Engineer: This site on a PhnB-like domain-containing protein from Alcanivorax mixes hydrophobic side chains with acidic ones, so an antibody has to cover a greasy surface without stranding the charges beside it.

The target sequence is: MSEVRLNPYLNFPGNCRDAFDFYAGVLQAEISFLITMGESPMANEVPAESHHHICHVCLEGEGIVLMGSDCPPETYEKPQGTIINVQAETTERAEAIFAALSDGGEIRMPMEETFWAKRFGMCIDRFGVPWMLNCDKPMP

The starting Fv is: VH: QVQLVQSGAEVKKPGASVKVSCKAFGYTFTKYLMHWVRQAPGQGLEWVGWIRPNTGKIRYAQKFQGRVTMTRDTSISTAYMELSRLRSDDTAVYYCARRNIETSAIDGSWGQGTMVTVSS VL: DIQMTQSPSSVSASVGDRVTIACQASQYVKLALNWYQQRPGKAPQLLIYKIFILHSGVPSRFSGSGSGTDFTLTINSLQPEDFATYYCQQYKGLRYTFGGGTKLEIK

Predicted complex (target, then binder):
């Protein structure tokens, strides 16, 4: 049995807390662990104004593990070439999640039926994170 | 001010069931996990489980799996814990308590406790 | 569920003493470890979270240490208000387990 797990790890330019509070609501998940720079062993190695920044956060839900942290804003780069896929069991759930994620962000592909999915959409959320939503059709 | 108000003491016979309520005031009930913790007289703390009020999702300690049911009614900001097939060693004070997201602790917002006595 | 073994079950000490309470997890819990203080007839109160972070209002004579599976609560220079029962508690994976408690009594 493999003990390897694969989870997205997201970086933010100082707003990781706001982003994860948002994701917790949208994904109906819980922040299971959170530690700030000021609470961590790194407190003496970062400026006082960075002590509120998130050193590490973990969001957990049914089938969901998402992690993240803040980095110095001057080193931050928006995610590119990577998209987080959310699989939803119903079209109603897919539409609700997509609407919430895309609010204040950018719709790249509106939620519509495709040849593989009852609903599919792509967006970039208000924090610059790219998402796709799939509610798959039954396998042929 | 956050306040959790629990239902009154119960006396039950072995084999019966008990349902304890916990009404929340002073915060958005649906935003925080609600824990249930018990303490037998003169004994330590024992986690029973939690419920996520907005969805009804639950997680129970292994010891109580199959005997405990946690529910909620969001319209009245109330959580419930029902324990079935009671035994004398289920005699305890049962607390509801809200989770603190920052600390991941059960802190600062405990109900007053509900004494459940199981005796023949 | 992860088992938490707490020792000693009780300790007698005098005001001014240094006391150390140990807690061991049956599995690795990373930083997911809290300490609670409970006075007779009262609900438990959070003392330390994430192994070593003092909760707001907790005096600096309290400290936590350890990692992984082995954890220690230390009270330097006991005060009269410190005579209480202390519990460790892990929360890895949002599954919670308390230790059995350590009763701290005045000698």
């Amino acid at each position: 049995m493999s003990e390897v797990r694969l989870n997205p790890y997201l970086n933010f330019p100082g707003n990781c807390r706001d982003a994860f509070d948002f994701y917790a609501g949208v994904l109906q998940a819980e922040i299971s662990f959170l530690i700030t720079m000021g609470e961590s062993p790194m407190a003496n190695e970062v400026p006082a104004e960075s002590h509120h920044h998130i050193c590490h956060v973990c969001l957990e839900g049914e089938g969901i593990v998402l992690m993240g942290s803040d980095c110095p804003p001057e080193t931050y780069e928006k995610p590119q070439g990577t998209i987080i896929n959310v699989q939803a069991e119903t079209t109603e759930r897919a539409e609700a999640i997509f609407a919430a994620l895309s609010d204040g962000g950018e719709i790249r592909m509106p939620m519509e039926e495709t040849f593989w999915a009852k609903r599919f959409g792509m967006c970039i959320d208000r924090f610059g994170v790219p998402w796709m939503l799939n509610c798959d059709k039954p396998m042929p | 001010q956050v306040q959790l108000v629990q239902s009154g003491a119960e006396v039950k016979k072995p084999g019966a069931s008990v349902k304890v309520s916990c009404k929340a005031f002073g915060y958005t009930f649906t935003k925080y996990l609600m824990h249930w913790v018990r303490q037998a007289p003169g004994q330590g703390l024992e986690w029973v489980g939690w419920i996520r009020p907005n969805t009804g999702k639950i997680r129970y300690a292994q010891k109580f799996q199959g005997r405990v049911t946690m529910t909620r009614d969001t319209s009245i900001s109330t959580a419930y814990m029902e324990l079935s097939r009671l035994r004398s060693d289920d005699t305890a004070v049962y607390y509801c308590a809200r989770r603190n997201i920052e600390t991941s602790a059960i802190d600062g917002s405990w109900g007053q406790g509900t004494m459940v006595t199981v005796s023949s | 569920d992860i088992q938490m073994t707490q020792s000693p079950s009780s300790v007698s000490a005098s005001v001014g003493d240094r006391v150390t309470i140990a807690c061991q997890a049956s599995q690795y819990v990373k930083l997911a470890l809290n300490w609670y203080q409970q006075r007779p007839g009262k609900a438990p109160q959070l003392l330390i979270y994430k192994i070593f972070i003092l909760h707001s209002g907790v005096p600096s004579r309290f400290s936590g240490s350890g990692s992984g599976t082995d954890f220690t609560l230390t009270i330097n220079s006991l005060q009269p208000e410190d005579f209480a029962t202390y519990y460790c508690q892990q929360y890895k994976g949002l599954r919670y387990t308390f230790g059995g408690g350590t009763k701290l009594e005045i000698k």

Analyst: Every structure and every shift in binding here comes from computation, with no measurement to confirm it. Numbering runs sequentially along each chain and follows no antibody scheme. Binder residues are marked VH or VL, and each step is made from and compared with the reference, the best design so far.

Engineer: Is VH T55S + VL I53L an upgrade over the starting design?

Analyst: No, it's predicted to be a sideways move, so the start remains the reference. Both mutations are conservative, one in CDR-H2 and one in CDR-L2. Neither design can be placed reliably on the target, leaving no contacts to compare.

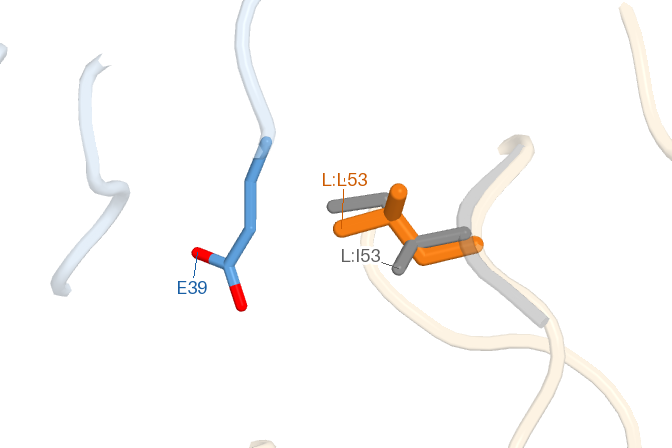
VL I53L near target E39, with the old side chain gray, the new one orange and the target blue. Dashes in these pictures mark polar contacts in a single prediction; the text counts only contacts that most of the models share.

Engineer: How would you describe the impact of VH K57R + VL K30F?

Analyst: Positive, the prediction says, and this becomes the reference. A definite pose now emerges. VH R57 in CDR-H2 lies against target G61 and E62, while VL F30 in CDR-L1 meets target F33 and H56. Arginine suits an acidic neighbourhood, and phenylalanine plausibly suits those rings better than lysine, but the two contributions can't be separated.

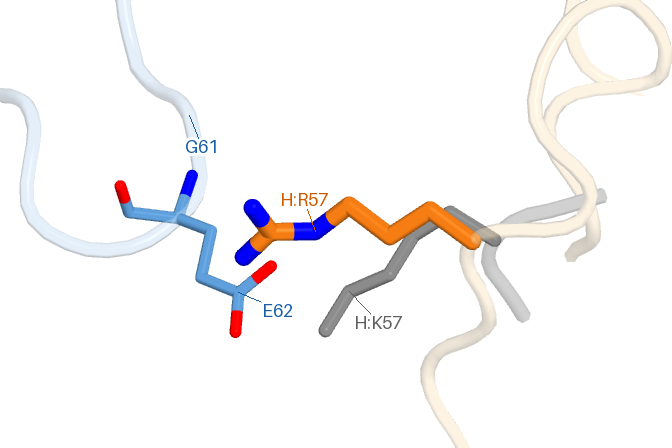
VH K57R with target G61 and E62.

Engineer: What is the expected effect of VL K50N + VL Y91M?

Analyst: It's expected to diminish binding sharply, and both are dropped. In the reference, VL K50 in CDR-L2 touches target F33 and I35, hydrogen-bonds to the L34 backbone and forms a salt bridge with E39. VL Y91 in CDR-L3 also touches target F33. The variant has no dependable pose, perhaps because short, neutral asparagine lacks lysine's reach and charge, though either mutation could be responsible.

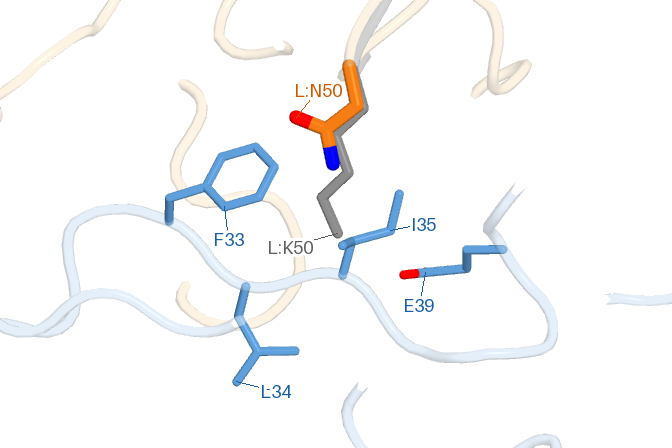
VL K50N with target F33, L34, I35 and E39.

Engineer: What happens to binding if we go with VL Y49K + VL L94T?

Analyst: Predicted binding gets weaker, so the reference stands. VL Y49, a framework residue, hydrogen-bonds to target E39, and VL L94 in CDR-L3 rests against target E30 and S32. Disturbing either could hurt, but the variant's placement is too uncertain to say what replaces those contacts.

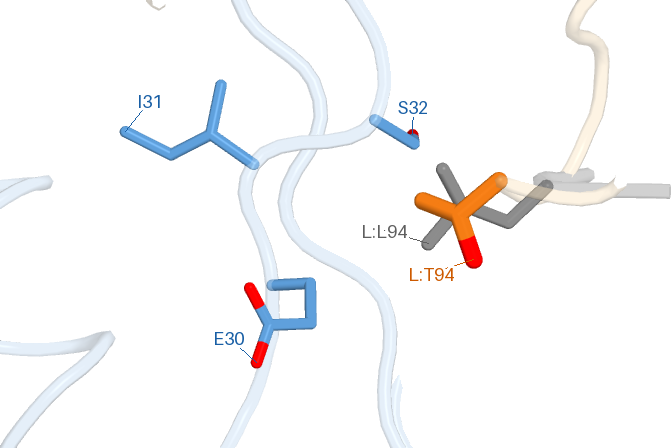
VL L94T with target E30, I31 and S32.

Engineer: Does VL I53L alone improve complementarity at the interface?

Analyst: No, computed binding is about the same, and the mutation isn't kept. Leucine leans on target E39 as isoleucine does, unsurprisingly for such similar side chains. Elsewhere VH R52 loses a hydrogen bond to the target A29 backbone, at no evident cost.

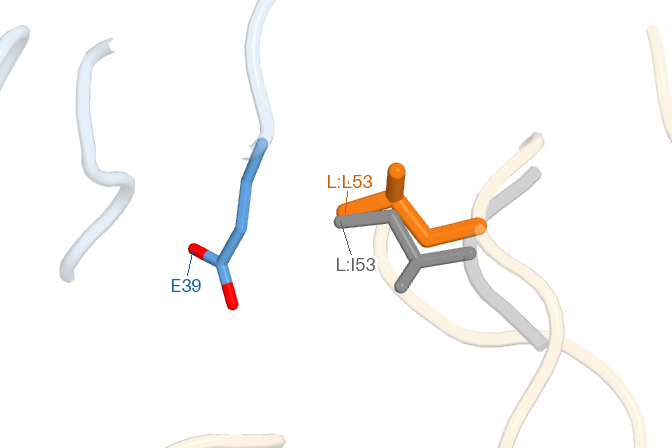
VL I53L beside target E39.

Engineer: Is VL L31F + VL F52Y harmful or helpful to the complex?

Analyst: Helpful, as modelled, and both join the reference. In CDR-L1, VL L31 reaches only target F33, whereas phenylalanine spans F33, I35 and P41. In CDR-L2, VL F52 touches target P41, while tyrosine instead hydrogen-bonds to the E39 backbone. VL K50 also settles against target E39, and VH E102 no longer sits near that like charge. Broader hydrophobic cover and better polar pairing may both contribute.

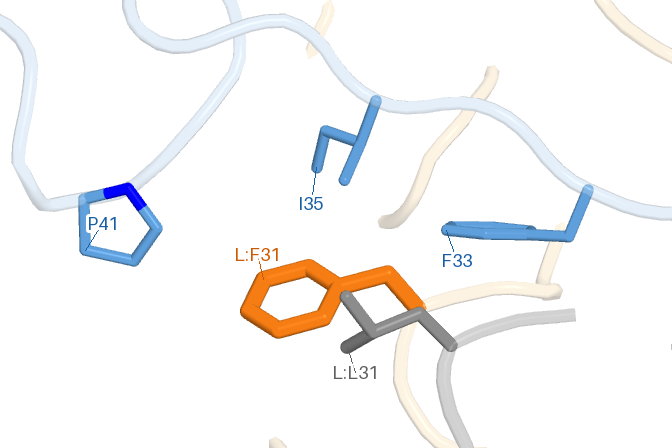
VL L31F with target F33, I35 and P41.

Engineer: Is VH R52N + VL A32P an upgrade over the reference?

Analyst: No, the prediction is a sideways move, and the reference stays. VH R52 in CDR-H2 contacts target Q28 and forms a salt bridge with E30; asparagine only hydrogen-bonds to E30. That glutamate gains contact with VH W50 and a bridge to VH R57, but loses one to VH R99. In CDR-L1, VL P32 touches target F33 as alanine does, yet VL F30 and Y91 lose that ring. Gains and losses may cancel.

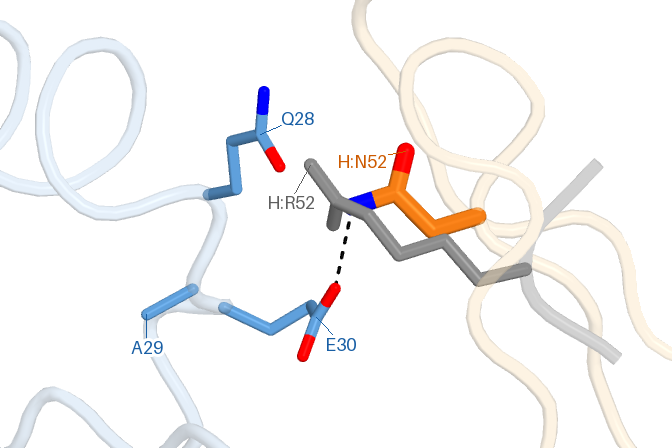
VH R52N with target Q28, A29 and E30.

Engineer: How would you describe the impact of VL F30I?

Analyst: Negative, most likely, going by the prediction, so phenylalanine stays. Its ring lies against target F33, while isoleucine finds no lasting contact. The shorter, branched side chain probably can't span the gap, and a new contact between VH R52 and target A29 doesn't compensate.

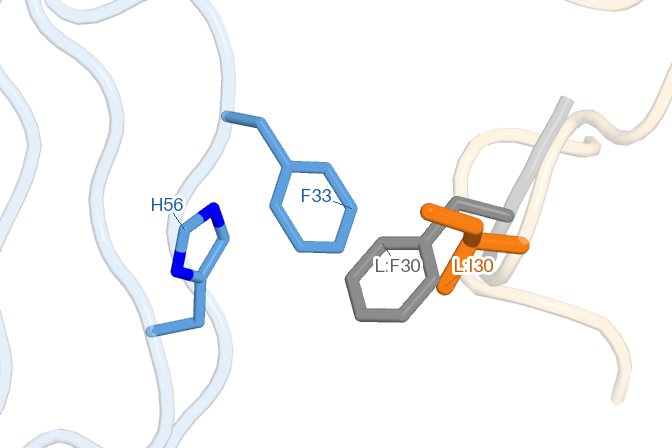
VL F30I with target F33 and H56.

Engineer: What is the expected effect of VH S104G?

Analyst: It's expected to enhance binding, and it's carried forward. This CDR-H3 serine only grazes target S32, and glycine makes no persistent contact, so the benefit looks indirect. VH R99 trades its salt bridge with target E30 for a hydrogen bond to the S32 backbone, and VH I101 reaches target I31. Glycine may give the loop room or flexibility to settle along that strand.

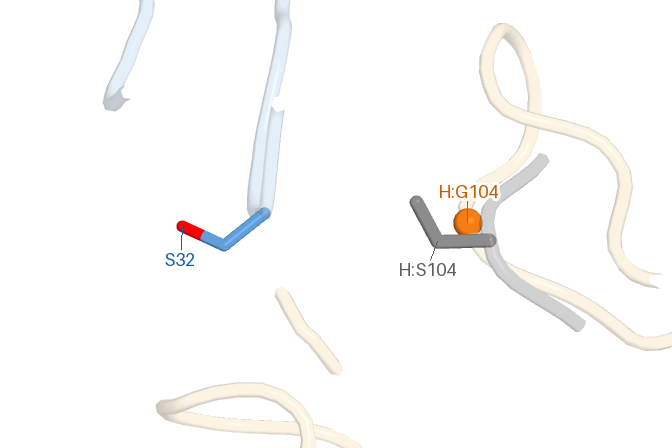
VH S104G beside target S32.

Engineer: What happens if we go with VL Y52H + VL Y91V?

Analyst: Nothing really; predicted binding is roughly unchanged, and neither is adopted. VL H52 preserves tyrosine's hydrogen bond to the target E39 backbone. VL V91 lacks the old contact with target F33, but VL K50 picks up that ring and VL F30 gains target H56. So VL Y91 appears dispensable in this setting.

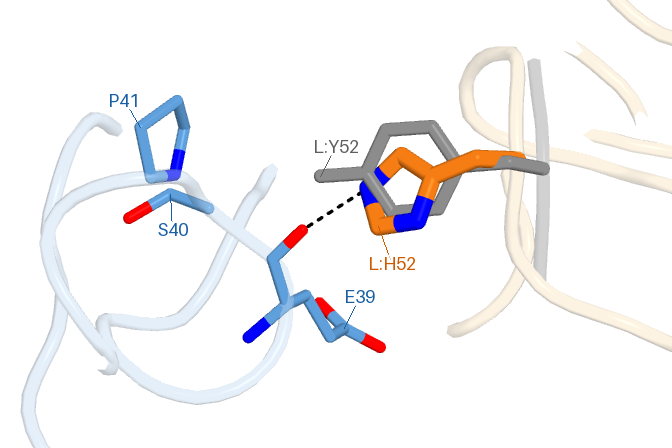
VL Y52H with target E39, S40 and P41.

Engineer: Does VL F30I + VL F31R improve complementarity?

Analyst: No, modelled binding worsens greatly, and the reference holds. VL I30 again fails to engage target F33. VL R31 still touches target F33 and P41 but misses I35, and VL K50 shifts its packing from target E39 to F33. The isoleucine is already unfavourable alone, and a charge over this hydrophobic patch probably adds to the cost.

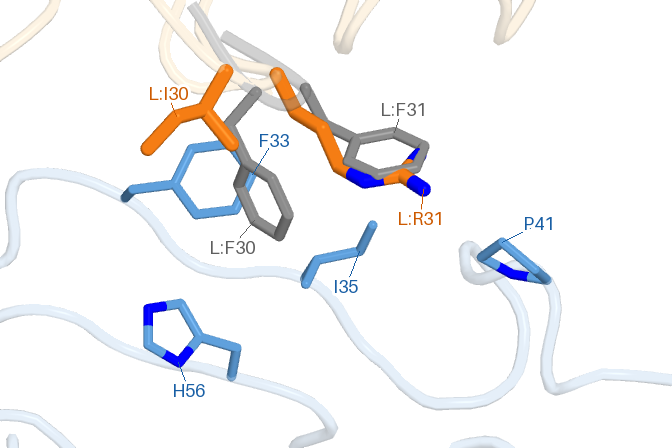
VL F30I + VL F31R with target F33, I35, P41 and H56.

Engineer: Is VH R52N + VL I53L harmful or helpful?

Analyst: Helpful, by the prediction, and the pair enters the reference. VH R52 gives up its packing, its hydrogen bonds to the target Q28 and A29 backbone and its salt bridge with E30. Asparagine hydrogen-bonds to target E30, which also gains VH W50 as a neighbour and VH R57 as a salt-bridge partner. VL L53 keeps the contact with target E39. The smaller VH residue may let its neighbours close in, but it isn't tested alone, and with VL A32P it brings no net gain.

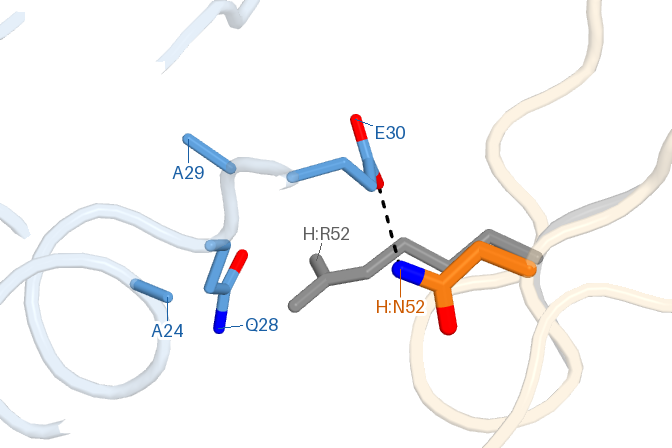
VH R52N with target A24, Q28, A29 and E30.

Engineer: Is VL L94D an upgrade over the reference?

Analyst: No, it's a predicted downgrade, so leucine stays. Aspartate forfeits the contacts with target E30 and S32 and puts a negative charge near E60. Lost packing and repulsion probably both count.

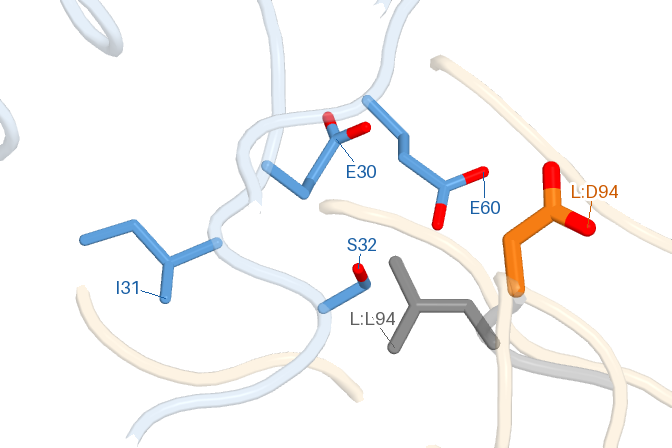
VL L94D with target E30, I31, S32 and E60.

Engineer: How would you describe the impact of VH I101R?

Analyst: Most likely positive, as computed, and it becomes the reference. In CDR-H3, arginine retains isoleucine's contact with target I31 and adds a salt bridge to D21 on a helix. It also approaches the positive target R17, but the new pairing apparently outweighs that repulsion.

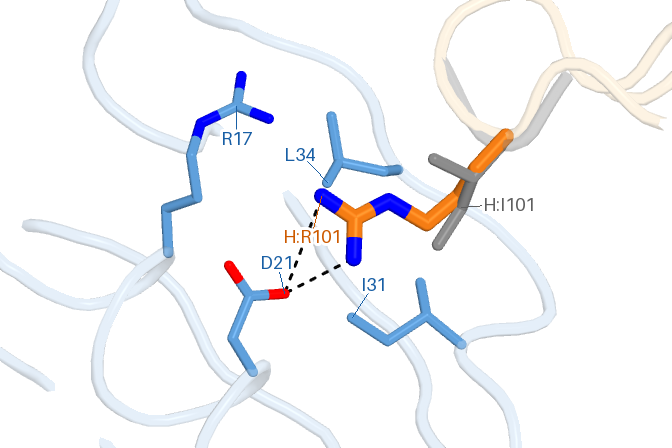
VH I101R with target R17, D21, I31 and L34.

Engineer: What is the expected effect of VL K50W?

Analyst: It's expected to diminish binding severely, so lysine stays. VL K50 lies along target I35 and E39, hydrogen-bonds to the L34 backbone and pairs with the E39 charge. With tryptophan, no trustworthy pose remains. A bulky neutral ring presumably can't do those jobs, which fits the large drop in the step containing VL K50N.

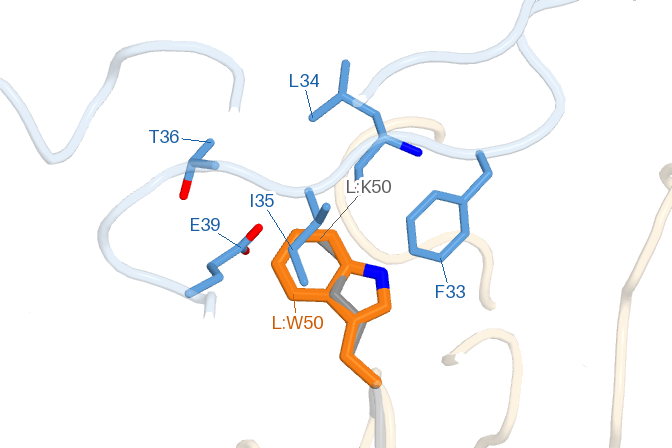
VL K50W laid onto the reference pose, with target F33, L34, I35 and E39.

Engineer: What happens if we go with VH R57L + VL Y52F?

Analyst: Binding is predicted to weaken, and neither is kept. VH L57 touches target E62 but lacks arginine's salt bridges to E30 and E62 and its contact with G61. VL F52 swaps the hydrogen bond to the target E39 backbone for contact with P41. VH W50 and T55 also let go of target E30 and Q28, respectively. Both mutations remove polar interactions, so either could explain the loss.

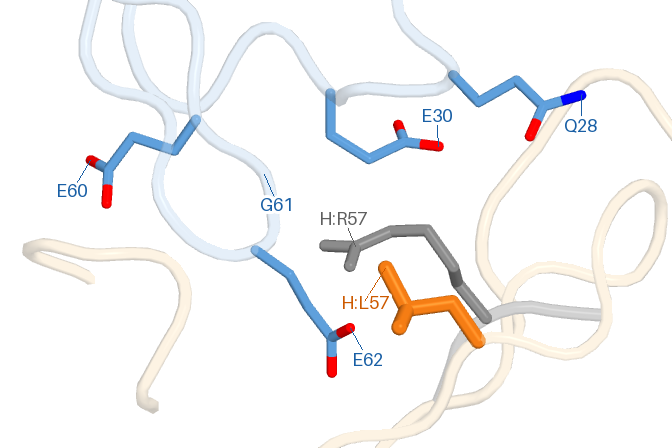
VH R57L with target Q28, E30, G61 and E62.

Engineer: Which design is best overall?

Analyst: The one carrying VH R52N + K57R + I101R + S104G and VL K30F + L31F + F52Y + I53L. It has a confidently modelled interface and is predicted to bind far better than the start.

Its sequence is: VH: QVQLVQSGAEVKKPGASVKVSCKAFGYTFTKYLMHWVRQAPGQGLEWVGWINPNTGRIRYAQKFQGRVTMTRDTSISTAYMELSRLRSDDTAVYYCARRNRETGAIDGSWGQGTMVTVSS VL: DIQMTQSPSSVSASVGDRVTIACQASQYVFFALNWYQQRPGKAPQLLIYKIYLLHSGVPSRFSGSGSGTDFTLTINSLQPEDFATYYCQQYKGLRYTFGGGTKLEIK

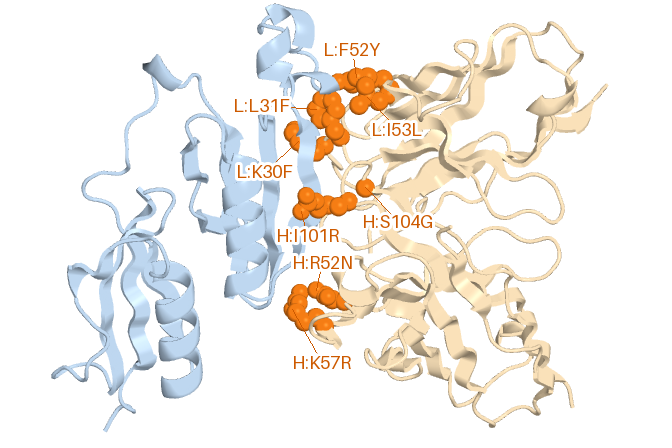
The whole final complex, with the target pale blue, the binder pale orange and side chains that differ from the start as orange spheres.

Engineer: What does this target want from a binder?

Analyst: The predictions favor aromatic rings at VL 30 and 31 over target F33, I35 and P41, and lysine at VL 50 to engage the target's L34 backbone and E39. They lean toward a hydrogen-bond donor at VL 52, though that position never changes alone, and toward leucine at VL 94. VL 53 accepts either leucine or isoleucine.

On the VH side, they favor arginine at 101 for target D21 and glycine at 104. With less certainty, since the evidence comes from paired mutations, they favor arginine at VH 57 between target E30 and E62, with asparagine at VH 52 beside it.

They argue against replacing VL K50 with a neutral residue, shortening VL F30, putting a charge at VL 31, or bringing an acid near target E60. The favored binder covers the hydrophobic patch with rings and meets the surrounding acids with long, positive side chains.